Side-chain changes in an antibody Fv modelled against a bacterial DUF2283 protein

The starting design was an antibody Fv whose heavy chain (HC) and light chain (LC) sat across a short helix and neighbouring strands and loops of a bacterial DUF2283 domain-containing protein.

Target: MKVLYDETNDILDVVFVDTDGTSGVAGYELDDGIILHVSAEWQPIQLTVVNYRRLTALPSIHFQGLARHSEDIRPRLIEIVTSPPVSAFLRLDSQSLYGHLVNPSLLEVCGSV

Starting design: VH: QVQLQESGPGLVAPSQSLSITCTVSGFSLSLYAVNWVRQPPGKGLEWLGMILLDDDKFYNSALKSRLSISKDNSKSQVFLKMNSLHTDDTARYYCARGLGNYFDYWGQGTTVTVSS VL: DIVLTQSPASLSASVGETVTITCRASGNILGSLAWYQQKQGKSPQLLVYYADILADGVPSRFSGSGSGTQYSLKINSLQPDDFGSYYCQHAHESYTFGGGTKLEIK

A model of the two together, with the target as the first chain:
Amino acid sequence: MKVLYDETNDILDVVFVDTDGTSGVAGYELDDGIILHVSAEWQPIQLTVVNYRRLTALPSIHFQGLARHSEDIRPRLIEIVTSPPVSAFLRLDSQSLYGHLVNPSLLEVCGSV
Amino acid sequence: QVQLQESGPGLVAPSQSLSITCTVSGFSLSLYAVNWVRQPPGKGLEWLGMILLDDDKFYNSALKSRLSISKDNSKSQVFLKMNSLHTDDTARYYCARGLGNYFDYWGQGTTVTVSS
Amino acid sequence: DIVLTQSPASLSASVGETVTITCRASGNILGSLAWYQQKQGKSPQLLVYYADILADGVPSRFSGSGSGTQYSLKINSLQPDDFGSYYCQHAHESYTFGGGTKLEIK
């Protein structure tokens, strides 16, 4: 697992699985600027968070992007998000779709200045 | 090393305004939010508000009409202003660095007494 | 308006004992709870965040737990340096502190 932070653009990337250009990777928006990539087998590949420092300072996030996915997709995404390894970076209430980004110490490790 | 230090007036009359300055070092205000918290004598902690790295501001809803937070990144300073003071505003006032939703470094605090 | 209720308000214990302090939220806070220690005359210090993650440099005899509306701080094998007040704080929709628990070491 790799954690990469682009300080200039305020983008966090959490890479759960290194891919060698494997097919079947799809990105799902959880909210504006928060994207989860999964394999065809519904394994978490990568979490990307744009405006990461700003979003971690908010008291809560309403994951409206997650709510807009279809009935076939949404429950699968919720299971992934509420399970390891994704749940180490994000805490989600599966009913209200409110949650928080879990992080603070990662910014000091990820090659920020 | 990360440090925060509050500077305030000490004694203020009721109905006047309070101004407190938080001077920070060891981190950039363009990268971290700063929070204000107060503690009345012998009582618990009360969050007042915060200023984000992009200057957006959030306030305790019960106090919002009396509070103003601002900052000057070039001077490494954050400012708290509270209007229409009451004796109940007597407290030790802290600034604290936000690390996400939690406060990892705190200043020593400055005591403000509101009395006639 | 989520309110945190800490219990007990105060307690006394001997060195070497294990104590548990609780924090109850009036609504689900999704594990967004921190614990702070405040020694007499000092600023608060972060102990635990996100319910169960120890802050850097905090001894492993401290542990946090809980979910939903019920949270606990456990201190194993109390040391003389653990004397002081303990506050919980939630970070759901706003930042609110509990009323505190004063821990006296006998």
């Amino acid at each position: 697992m790799k954690v990469l932070y682009d300080e200039t653009n305020d983008i966090l990337d959490v890479v759960f699985v290194d891919t060698d250009g494997t097919s079947g990777v799809a990105g799902y928006e959880l909210d504006d600027g928060i994207i989860l990539h999964v394999s065809a087998e519904w394994q978490p590949i990568q979490l990307t968070v744009v405006n990461y420092r700003r979003l971690t300072a908010l008291p809560s996030i309403h994951f409206q992007g997650l709510a807009r996915h279809s009935e076939d997709i949404r429950p699968r995404l919720i299971e992934i998000v509420t399970s390891p390894p994704v749940s180490a970076f994000l805490r989600l209430d599966s009913q209200s779709l409110y949650g928080h980004l879990v992080n603070p110490s990662l910014l000091e490790v990820c090659g920020s200045v | 090393q990360v440090q925060l230090q509050e500077s305030g007036p000490g004694l203020v009359a009721p109905s006047q305004s309070l101004s407190i300055t938080c001077t920070v070092s060891g981190f950039s205000l363009s990268l971290y939010a700063v929070n204000w918290v107060r503690q009345p004598p012998g009582k618990g902690l009360e969050w007042l508000g915060m200023i984000l790295l992009d200057d957006d501001k959030f306030y305790n809803s019960a106090l919002k009409s009396r509070l103003s937070i601002s900052k000057d990144n070039s001077k490494s300073q954050v400012f708290l202003k509270m209007n229409s003071l009451h004796t109940d505003d007597t407290a030790r006032y802290y600034c604290a660095r936000g690390l996400g939703n939690y406060f990892d470094y705190w200043g020593q605090g400055t005591t403000v007494t509101v009395s006639s | 308006d989520i309110v945190l209720t800490q219990s007990p308000a105060s307690l006394s214990a001997s060195v070497g004992e294990t104590v548990t302090i609780t924090c109850r939220a009036s609504g689900n806070i999704l594990g967004s709870l921190a614990w702070y220690q405040q020694k007499q005359g000092k600023s608060p210090q972060l102990l635990v965040y996100y319910a169960d993650i120890l802050a850097d440099g905090v001894p492993s005899r401290f542990s946090g737990s809980g979910s939903g509306t019920q949270y606990s701080l456990k201190i194993n094998s109390l040391q003389p340096d653990d004397f002081g007040s303990y506050y919980c704080q939630h970070a759901h929709e706003s930042y609110t502190f509990g009323g505190g628990t004063k821990l006296e070491i006998k």

Residues are numbered sequentially along each chain, and those without an HC or LC label belong to the target. All structures were predicted, and each effect came from comparing computed interfaces, with nothing measured.

At the helix, HC D54 and HC D56 formed salt bridges with R54, and HC L52 packed against it. HC L31 and HC L53 met R53, while HC F58 and LC Y95 covered L58 and P59, respectively. LC L30, LC S32 and LC H92 gathered around H100. Each design was built on, and compared with, the best one so far, called the template.

The first design combined HC A33I and HC L53T, and the predicted effect on binding was a large reduction. HC A33 had grazed A57, and HC L53 had packed on R53. The variant could not be placed reliably. Crowding by isoleucine or lost leucine packing might have been responsible, but the two changes were not separated.

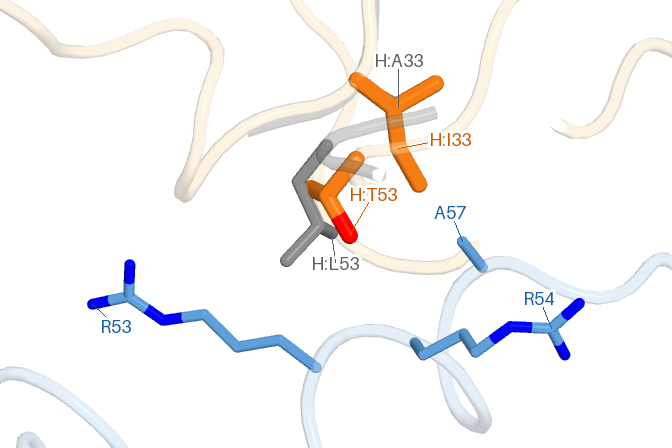
HC A33I and HC L53T near R53, R54 and A57, with old side chains gray, new ones orange and target residues blue. The close-ups each come from a single predicted structure, whose polar contacts are dashed; only those that persist from model to model count as bonds in the text.

With HC D54E, predicted binding deteriorated sharply, and no dependable pose emerged. Glutamate kept the charge but added a methylene group, suggesting that the salt bridge to R54 depended on reach as well as charge.

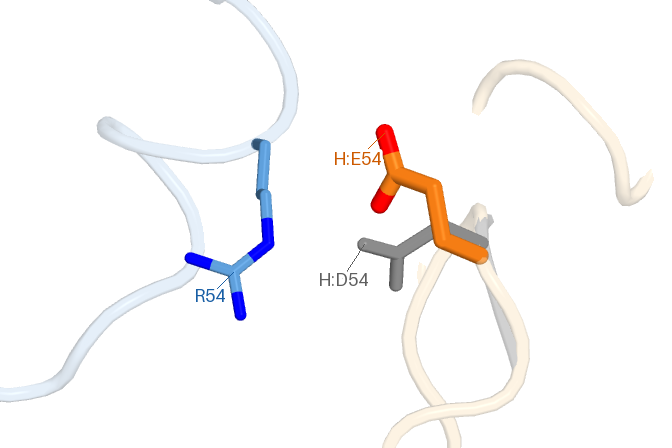
HC D54E beside R54, with the variant laid onto the earlier pose.

LC E93R rendered the binder neither more nor less potent in the model. The glutamate had brushed P59 and S60, whereas arginine packed on Y98. This new contact was evidently insufficient, and the template stayed.

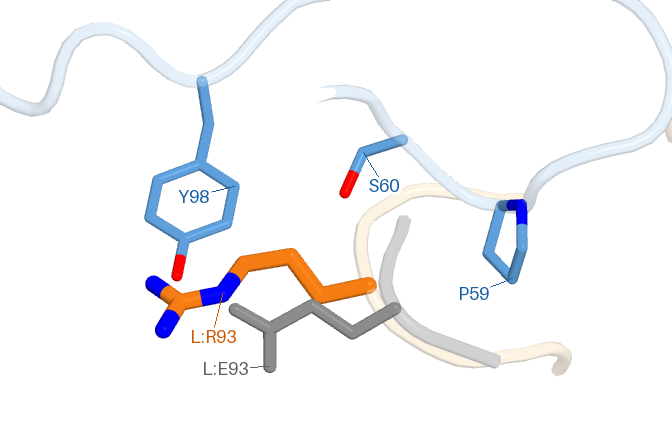
LC E93R with P59, S60 and Y98.

The computed effect of HC D56Y was a severe loss of binding. A bulky, neutral ring replaced the other carboxylate paired with R54, and the model found no convincing pose. The second salt bridge therefore seemed important too.

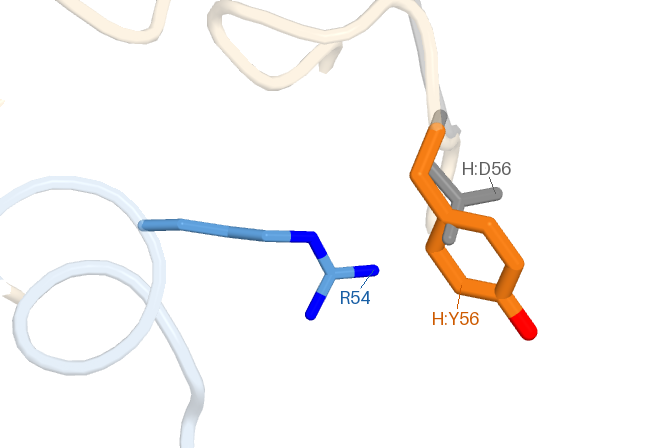
HC D56Y next to R54.

For LC Y49N, predicted binding persisted essentially unchanged. This framework tyrosine had only skimmed P104 and S105, and asparagine made no steady contact. Elsewhere, HC L53 gained packing on R54 and LC L30 a backbone hydrogen bond to R91, while LC H92 lost its bond to H100. The change was not kept.

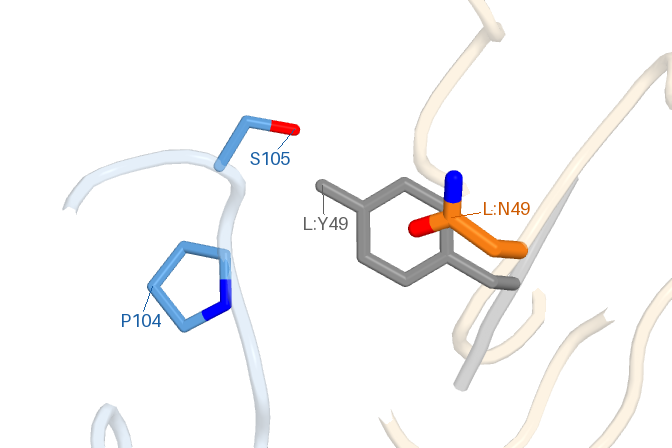
LC Y49N near P104 and S105.

LC Y50H made the binder less potent by prediction and left its pose uncertain. Tyrosine had hydrogen-bonded to the L101 backbone and packed on V102. The shorter, more polar histidine probably could not do both.

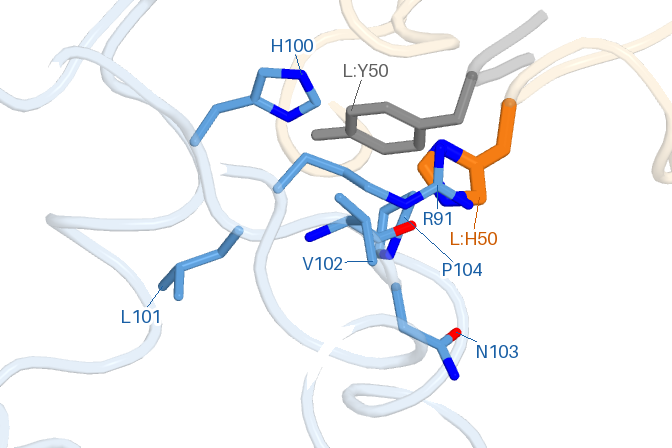
LC Y50H with R91 and the stretch from H100 to P104.

The joint effect of HC L52F and HC F58M was a steep fall in predicted binding. The original residues had packed on R54 and L58, respectively. Both replacements were hydrophobic, so shape may have mattered, but without a trustworthy pose or single variants neither could be blamed.

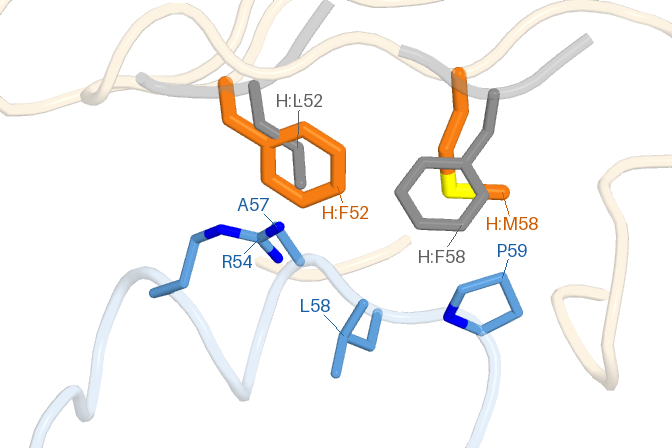
HC L52F and HC F58M with R54, A57, L58 and P59.

With LC A91S, modelled binding held about level. Serine, like alanine, made only glancing contact with P59 and H100, so its hydroxyl apparently added little. Alanine was retained.

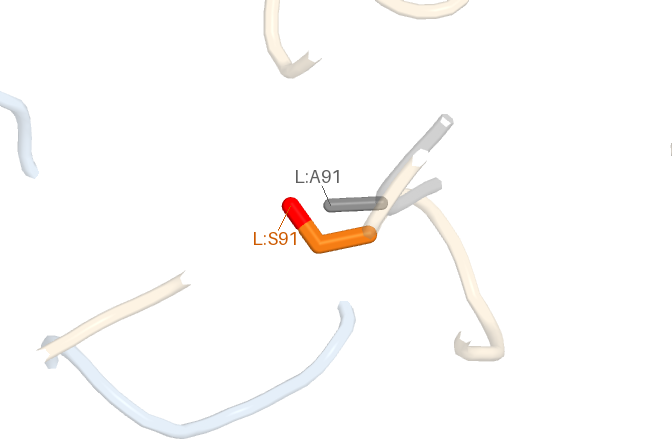
LC A91S, with no target residue close enough to be drawn.

Together, HC N101Q and LC E93R rendered the binder more potent in the model. HC N101 had made a backbone-to-backbone hydrogen bond with T56. The longer glutamine instead bonded to the backbone of L58 and P59 and packed on H100. LC R93 again lay on Y98 and now also made a main-chain bond with P59. New packing appeared at P59, R91 and Y98, although HC L99 lost its hold on P104. Since LC E93R alone had been neutral, the gain probably required the glutamine, by itself or in partnership. Both changes entered the template.

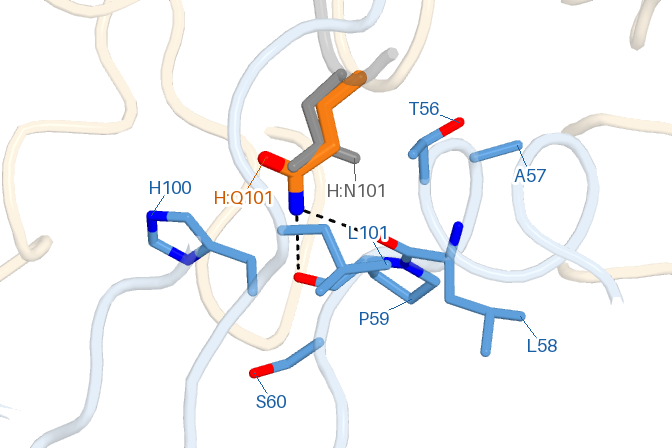
HC N101Q with T56 through S60, H100 and L101.

The predicted effect of HC Y102R was an improvement. Tyrosine had made no steady contact, whereas arginine hydrogen-bonded to the P104 backbone. Its long, flexible side chain plausibly brought a donor within reach of an exposed carbonyl. This design became the template.

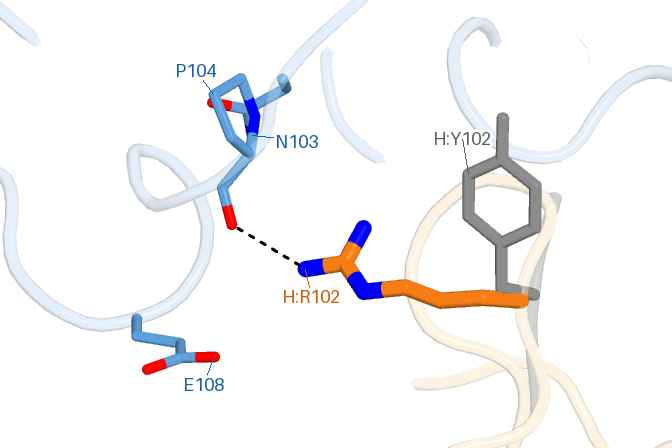
HC Y102R near N103, P104 and E108.

With HC Q101R, computed binding deteriorated greatly. Arginine preserved the glutamine's bond to the L58 backbone and its packing on H100, and added contacts with P59. These contacts did not explain the loss, though confining a larger, charged group may have been costly. Glutamine stayed.

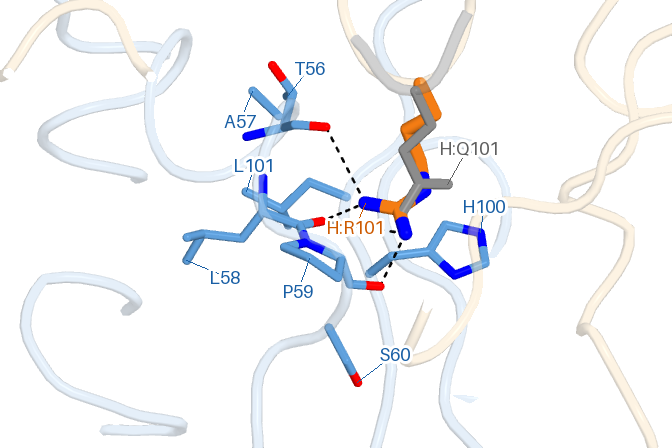
HC Q101R among T56 through S60, H100 and L101.

LC G31D rendered the binder more potent by prediction. Glycine had scarcely reached R91, while aspartate formed a salt bridge with it, the likeliest source of the gain. LC L30 also acquired a backbone hydrogen bond with H100, and a like-charge approach between LC D56 and E108 disappeared. The change was carried forward.

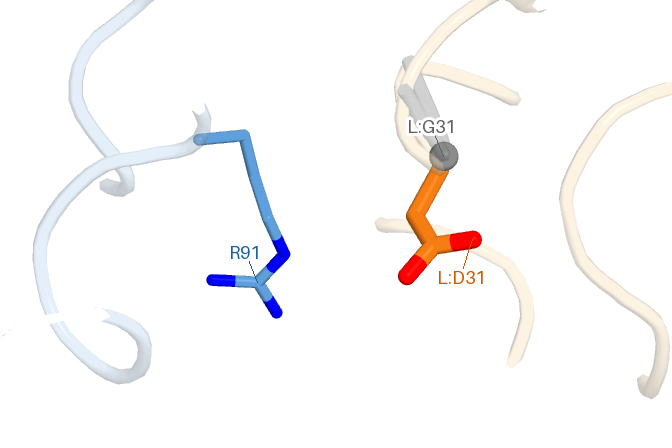
LC G31D beside R91.

The combined effect of HC L99V and HC G100R was a large reduction in modelled binding. Leucine had lightly touched R53 and N103, and valine held no steady contact. Arginine packed on T56 and N103, which glycine had only grazed. Despite some new contacts elsewhere, P59 lost both its packing with HC F58 and its main-chain bond with LC R93. The added bulk may have shifted the Fv, but neither change was tested alone.

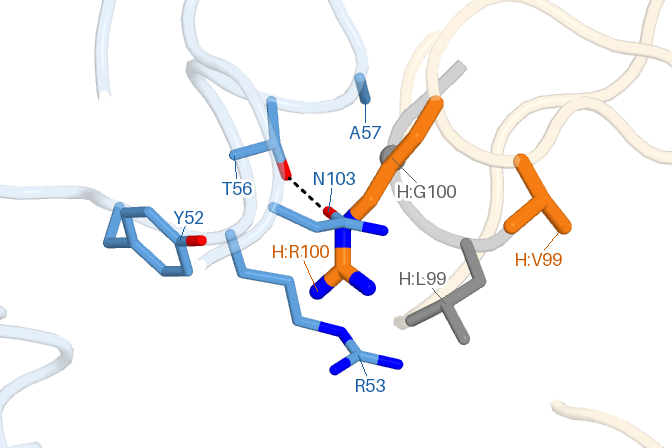
HC L99V and HC G100R with Y52, R53, T56, A57 and N103.

When HC Q101R was made in the template carrying LC D31, predicted binding declined. Arginine exchanged the glutamine's L58 bond for bonds to the backbone of T56 and L101, and packed on A57, L58 and H100. LC H92 gained contacts with H100, but the HC F58 packing on P59 and the LC L30 bond to H100 were lost. Across both templates, glutamine appeared the better fit.

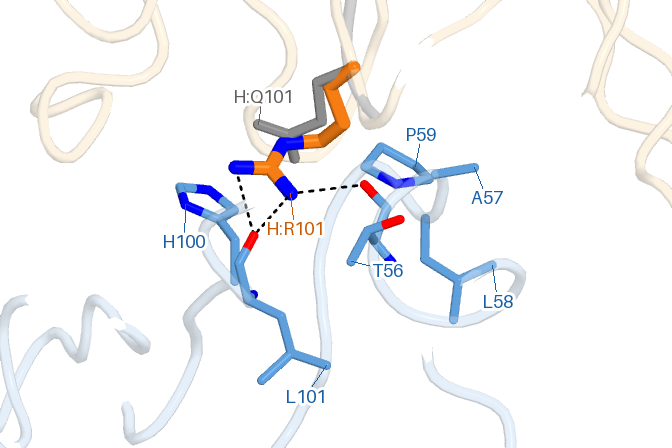
HC Q101R with T56 through P59, H100 and L101.

LC Y49R rendered the binder far less potent in the model. Where tyrosine had skimmed N103, P104 and S105, arginine packed on P104, bonded to its backbone and formed a salt bridge with E108. These contacts left the loss unexplained. Because asparagine had been tolerated in the starting design, a cost specific to arginine seemed likelier than a need for tyrosine.

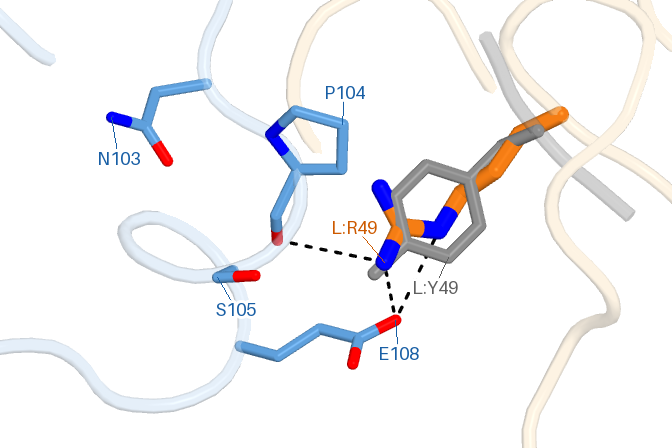
LC Y49R with N103, P104, S105 and E108.

The best design carried HC N101Q, HC Y102R, LC G31D and LC E93R. It had a confidently modelled interface and was predicted to bind far better than the start.

Final design: VH: QVQLQESGPGLVAPSQSLSITCTVSGFSLSLYAVNWVRQPPGKGLEWLGMILLDDDKFYNSALKSRLSISKDNSKSQVFLKMNSLHTDDTARYYCARGLGQRFDYWGQGTTVTVSS VL: DIVLTQSPASLSASVGETVTITCRASGNILDSLAWYQQKQGKSPQLLVYYADILADGVPSRFSGSGSGTQYSLKINSLQPDDFGSYYCQHAHRSYTFGGGTKLEIK

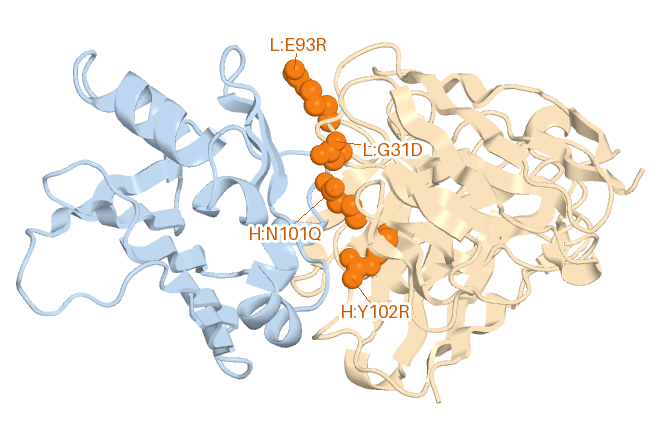
The final complex, with the target pale blue, the binder pale orange and side chains that differ from the start as orange spheres.

Overall, the predictions favored short acidic side chains facing the target's arginines: HC D54 and HC D56 at R54, and LC D31 at R91. They favored retaining the packing of HC L52, HC L53 and HC F58 along the helix and adjoining loop, and of LC Y50 on V102. Exposed backbone suited a neutral glutamine at HC 101, bonded to L58, and an arginine at HC 102, which reached N103 in the final model. LC R93 on Y98 was part of a gain only alongside that glutamine.

The predictions argued against lengthening HC D54, putting tyrosine at HC 56 or histidine at LC 50, and making any of the paired changes at HC 33 and 53, HC 52 and 58, or HC 99 and 100. They also disfavored arginine at HC 101 and LC 49, where extra contacts accompanied weaker computed binding.